# Side-chain swaps in a nanobody against a Herminiimonas CENP-V/GFA protein

The target is a CENP-V/GFA domain-containing protein from Herminiimonas.

Target sequence: MQYRGSCHCGRLAFTAEGEIRQVVECNCSLCSRKGSLLWFVPRTKFAFVAGENESSVYKFNKQVIAHHFCPICGCQPFSFGKDPSGKEIAAINTRCLENIDTSTLPHHHYDGKNV

Starting nanobody, numbered sequentially along the chain: QVQLQESGGGLVQAGGSLRLSCAASERTDSIFYMGWFRQGPGKEREFAAAISLEDGTTYYADSVKGRFTISRDNDKNTVYLQMNSLKPDDTAVYYCAALEINITFFPHWYKNFNYWGQGTQVTVSS

All structures here are computed, and the effects on binding are predictions that no experiment has tested.

## Step 1: H108G

In the starting design, which is the first reference, H108 of the binder's CDR3 rests against target V115. Replacing it with glycine is predicted to be harmless but brings no gain, so the reference stays. G108 only grazes target Y110, while binder P107 gains a backbone hydrogen bond to that tyrosine. The histidine ring appears dispensable.

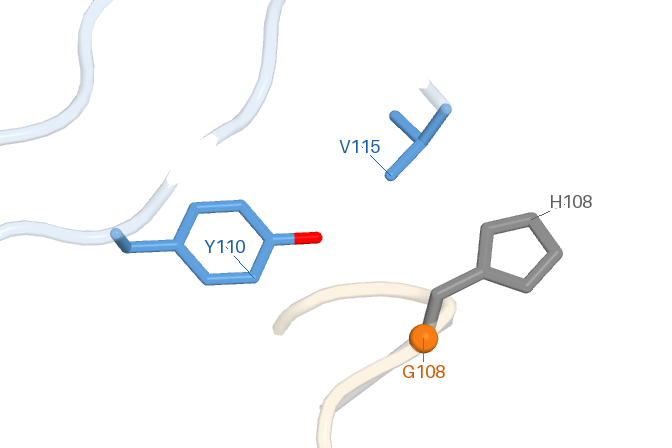
H108G beside target Y110 and V115, with the old side chain in gray, the new residue in orange and target residues in blue. Throughout, dashed lines are the polar contacts of just the one model drawn; the text counts only contacts that most of the models share.

## Step 2: E54Q

Binder E54, in CDR2, forms a salt bridge with target R21. The swap to neutral glutamine is expected to make little difference and is not kept. Q54 has no lasting target contact, which suggests that the bridge is worth little, as is common for ion pairs that compete with water.

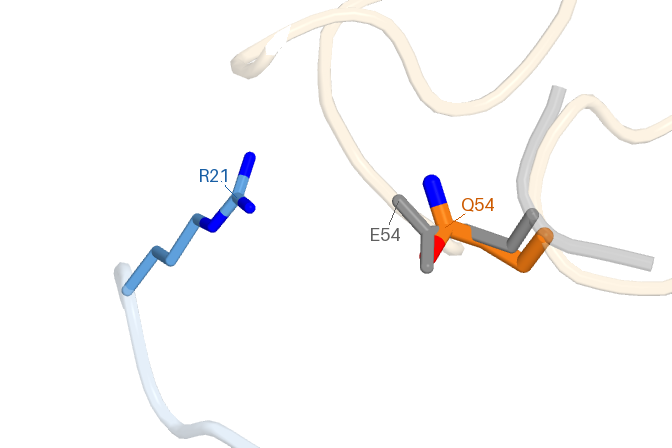
E54Q with target R21.

## Step 3: D55Y/L99M/H108G

Binder D55 in CDR2 pairs with target K87; in CDR3, L99 has no stable partner and H108 meets target V115. Together the swaps are predicted to be severely damaging, and they are dropped. The variant cannot be placed reliably on the target, so contacts offer no explanation. Since H108G alone is tolerated, suspicion falls on the other swaps or on the combination.

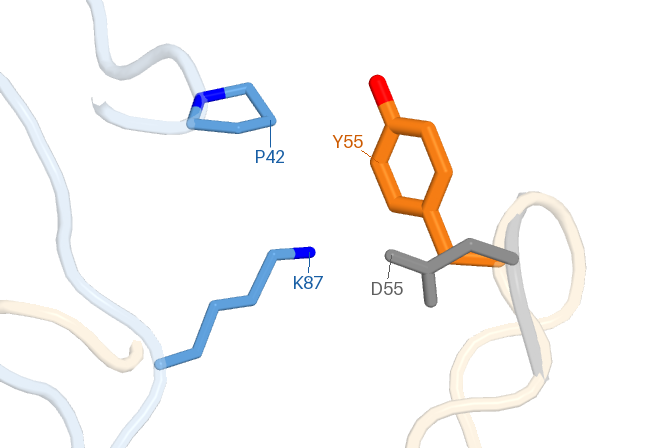
D55Y near target P42 and K87, with the variant laid onto the reference's pose.

## Step 4: I103L/T104L/F105G

In CDR3, binder I103 touches target V24 and Y110, and T104 hydrogen-bonds to target D83. Binder F105 nestles among target F40, I65, F80, G81, I89 and A91. This set is expected to hurt greatly, and the reference stands. No dependable binding geometry emerges. Taking the phenyl ring out of a hydrophobic pocket is a plausible cause, though its effect cannot be separated from that of the leucines.

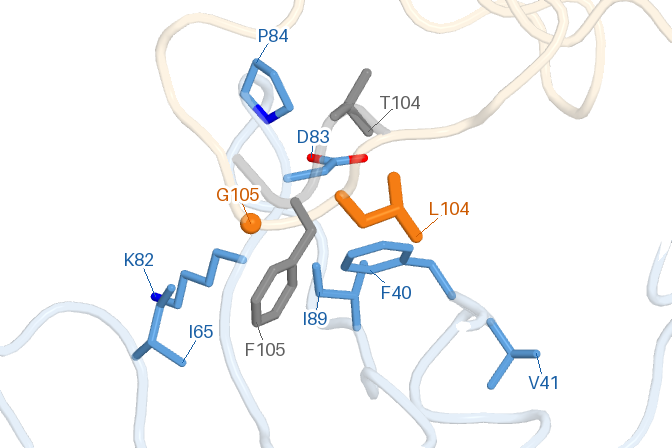
F105G and T104L with target F40, V41, I65, K82, D83, P84 and I89.

## Step 5: F106L

The ring of binder F106 lies against target V24, C26, F40 and Y110. Leucine is predicted to be tolerated, without displacing the reference. It retains only F40 and Y110, but binder I103 now reaches target F40, and binder P107 engages target Y110 and V115. These neighbors may compensate for the smaller side chain.

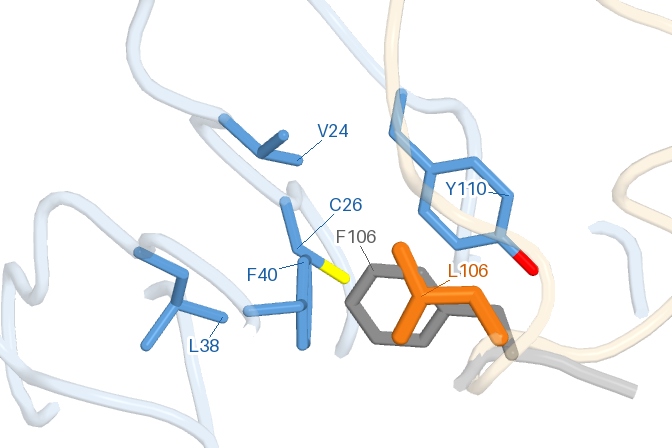
F106L among target V24, C26, L38, F40 and Y110.

## Step 6: N112T

Late in CDR3, binder N112 hydrogen-bonds to target H108 and leans on both that histidine and target Y110. Predicted binding is essentially unchanged with threonine, which is not adopted. T112 preserves the packing without the hydrogen bond, so that bond seems to add little.

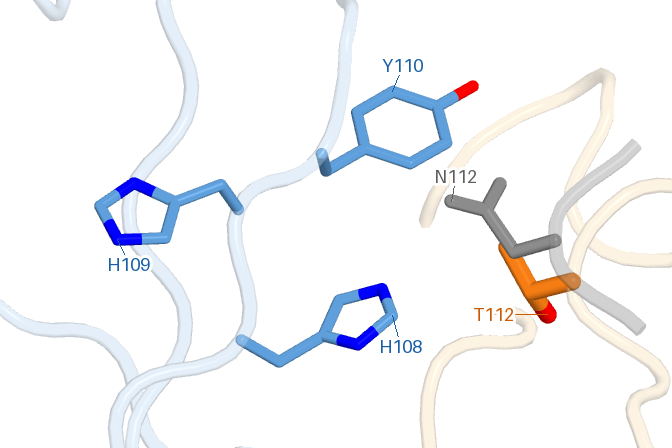
N112T alongside target H108, H109 and Y110.

## Step 7: D29F

Binder D29, in CDR1, just brushes target R21. Phenylalanine is expected neither to help nor to hurt, leaving the reference in place. F29 finds no consistent partner, probably because the ring lies too far from the target to be buried against it.

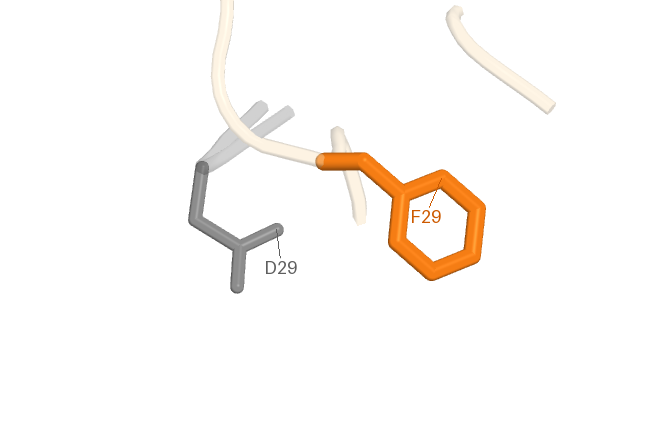
D29F, with no target residue near enough to be drawn.

## Step 8: T104I

Binder T104 sits against target D83 and hydrogen-bonds to it. The swap to isoleucine is predicted to be harmful and is discarded. I104 touches target D83 and P84 but has no hydroxyl to offer. Binder I101 also loses target Q22 and V24, although other residues gain contacts with target Q22 and Y110. A likely cost is covering a carboxylate with hydrocarbon while giving it no polar partner.

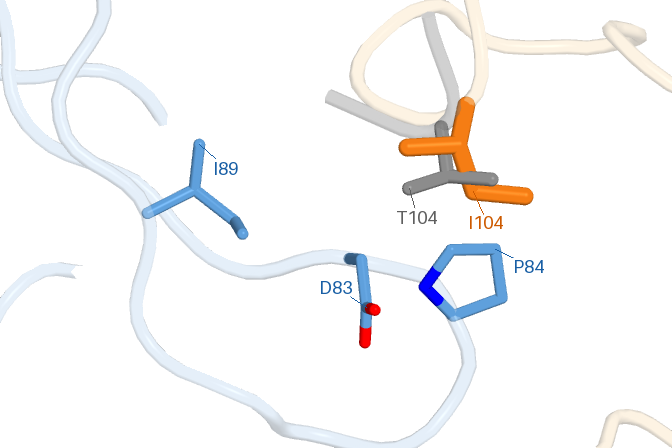
T104I with target D83, P84 and I89.

## Step 9: I103A

Binder I103 spans target V24 and Y110. Trimming it to alanine is expected to help, and this variant becomes the reference.

A103 keeps only the Y110 contact. Elsewhere, binder F32 meets target Q22, binder T57 hydrogen-bonds to target K87, and binder E100 reaches target H108. The smaller residue may let the nanobody settle differently, enough to outweigh contacts lost between binder I101 and target Q22 and between binder T104 and target D83.

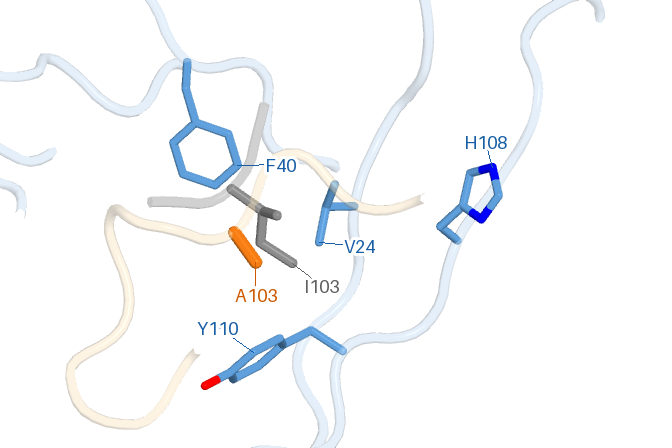
I103A with target V24, F40, H108 and Y110.

## Step 10: N102D/T104S/H108G

In the new reference, binder N102 touches target F40 and makes a backbone hydrogen bond to target Q22. Binder T104 only skims target K82, D83, P84 and I89, while binder H108 rests on target V115. The combination is predicted to be advantageous, and all three swaps join I103A in the reference.

D102 keeps the asparagine's contacts, S104 restores the hydrogen bond to target D83, and G108 makes only glancing contact. Binder W109 gains packing against target Y110, while binder T57 loses its bond to target K87. A compact hydroxyl facing D83 may explain the gain, but no swap can be credited individually.

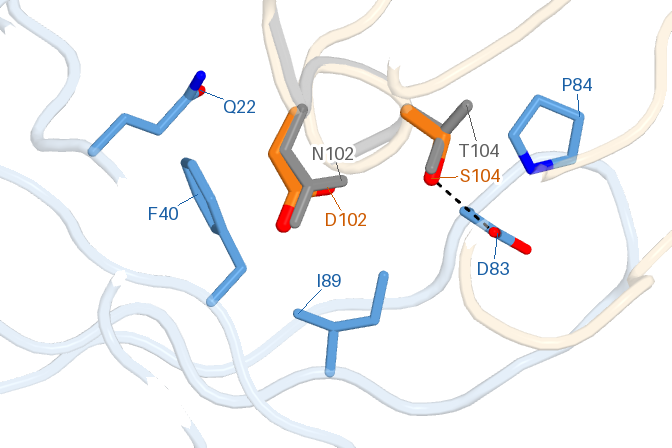
N102D and T104S with target Q22, F40, D83, P84 and I89.

## Step 11: S30G/D55F/S104V

Binder S30 in CDR1 has no regular target contact, D55 forms a salt bridge with target K87, and S104 bonds to target D83. These swaps are expected to hurt, and none is retained.

Neither G30 nor F55 engages the target, and V104 lies against target D83 and P84 without a hydrogen bond. Binder E54 also comes near the like-charged target E19, and binder W109 loses its packing against target Y110. Valine may repeat the mismatch of T104I, though the lost salt bridge could matter too.

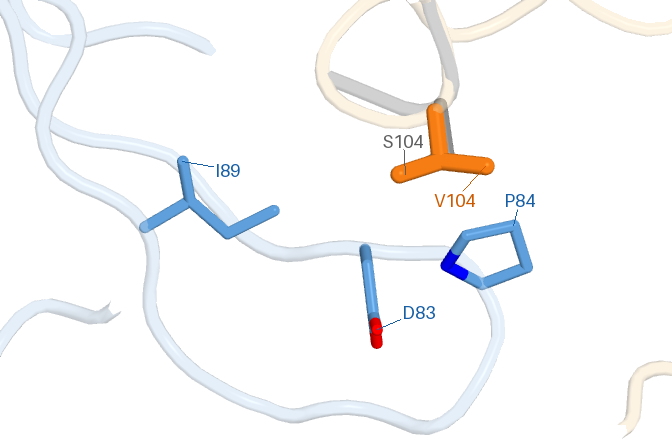
S104V with target D83, P84 and I89.

## Step 12: A103F

Binder A103 contacts only target Y110. Phenylalanine here is predicted to be very harmful, so alanine stays. F103 reaches target V24 as well as Y110, yet binder F32 loses target R21 and Q22, and binder E54 loses its salt bridge. Bulk at this position probably props other loops away from the target, which also fits alanine's predicted advantage over isoleucine.

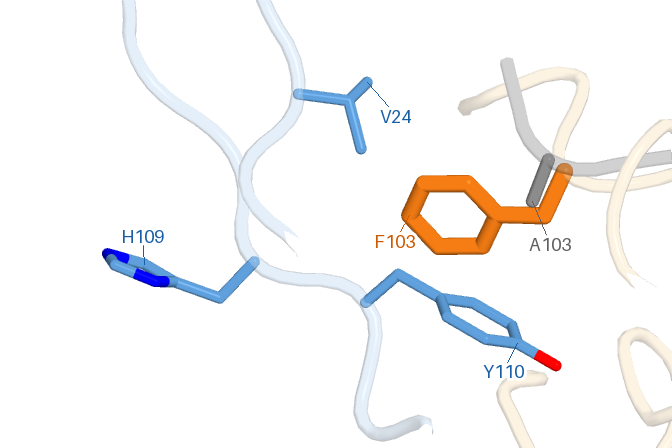
A103F beside target V24, H109 and Y110.

## Step 13: Y59V/F105S/F106I

Binder Y59 in CDR2 hydrogen-bonds to target D83 and lies along D83, P84 and S85. Binder F105 fills the pocket around target I65 and I89, and F106 covers target V24, C26, L38, F40 and Y110. Changing all three is expected to hurt badly, and the reference is unchanged.

V59 retains only target P84, S105 only I89, and I106 only F40 and Y110. Binder S104 also loses target D83. Stripping so much aromatic surface probably leaves the hydrophobic site poorly filled, although each swap's share is unknown.

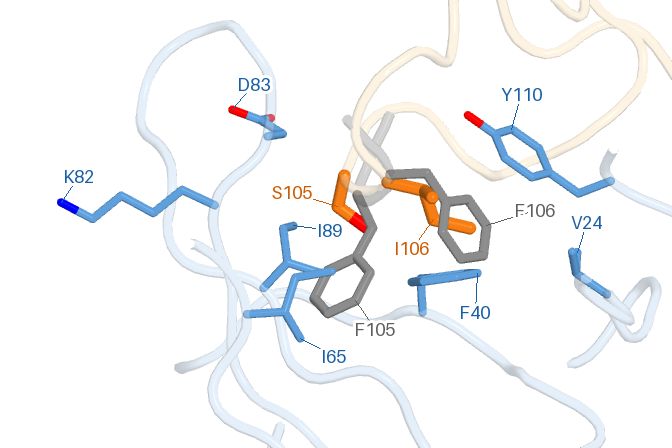
F105S and F106I with target V24, F40, I65, K82, D83, I89 and Y110.

## Step 14: F105L

Binder F105 is surrounded by target F40, I65, F80, G81, I89 and A91. Leucine is predicted to be harmless, with no advantage to carry forward. L105 gives up target F80 and A91, holds the rest and adds K82. The pocket seems to need hydrophobic bulk more than aromaticity, consistent with the poor showing of the sets containing glycine or serine here.

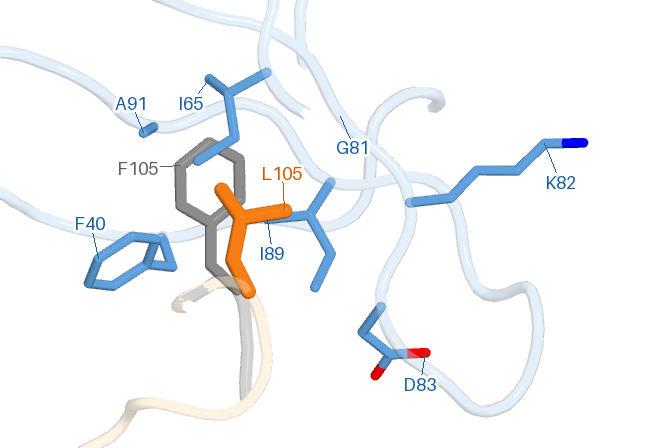
F105L among target F40, I65, G81, K82, D83, I89 and A91.

## Step 15: W109Y

In CDR3, binder W109 presses against target P84 and Y110 and makes a backbone hydrogen bond to the latter. The swap to tyrosine is predicted to be highly damaging and is not kept. Y109 retains P84 and the backbone bond but loses the packing against target Y110, and binder S104 parts from target D83. The larger indole may bridge two parts of the target and brace CDR3 in a way that a single ring cannot.

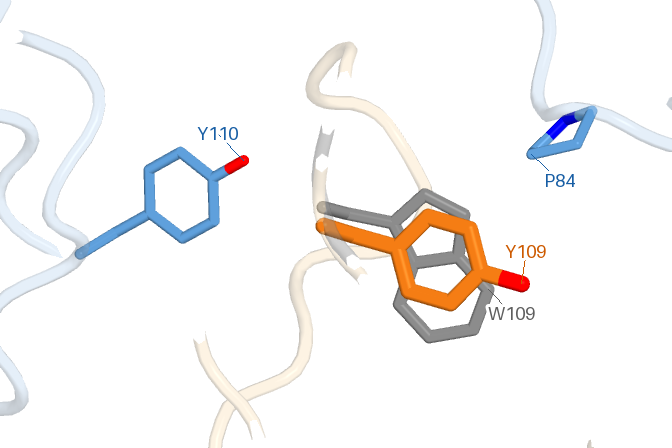
W109Y with target P84 and Y110.

## The resulting design: N102D/I103A/T104S/H108G

The best design is the reference established in step 10. It is predicted to bind far better than the start, with moderate confidence in the modeled interface.

Final sequence: QVQLQESGGGLVQAGGSLRLSCAASERTDSIFYMGWFRQGPGKEREFAAAISLEDGTTYYADSVKGRFTISRDNDKNTVYLQMNSLKPDDTAVYYCAALEIDASFFPGWYKNFNYWGQGTQVTVSS

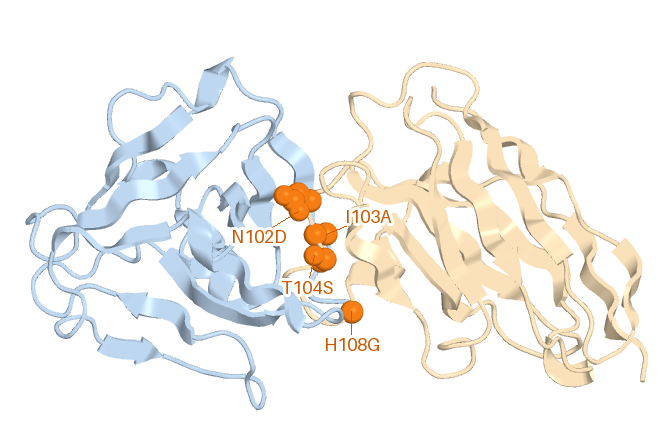
The final complex, with the target in pale blue, the binder in pale orange and side chains that differ from the start as orange spheres.

## What this target wants from a binder

The predictions favor an interface carried by CDR3, with substantial hydrophobic side chains at binder positions 105 and 106 around target F40. Phenylalanine suits both, and leucine is tolerated at either one singly. Position 109 favors tryptophan, which spans target P84 and Y110.

Nearby, the predictions favor small residues: alanine at 103, and a hydroxyl-bearing side chain at 104 facing target D83. Serine's advantage there is seen only together with D102 and G108. In CDR2, Y59 and D55 supply polar contacts to target D83 and K87 and are prudent to keep, although neither is changed alone. The single swaps tried at binder positions 29, 54, 108 and 112 make little predicted difference.

The changes to avoid, on these predictions, are bulk at 103, a purely hydrocarbon side chain at 104, a smaller ring at 109, and combinations that leave position 105 tiny or polar.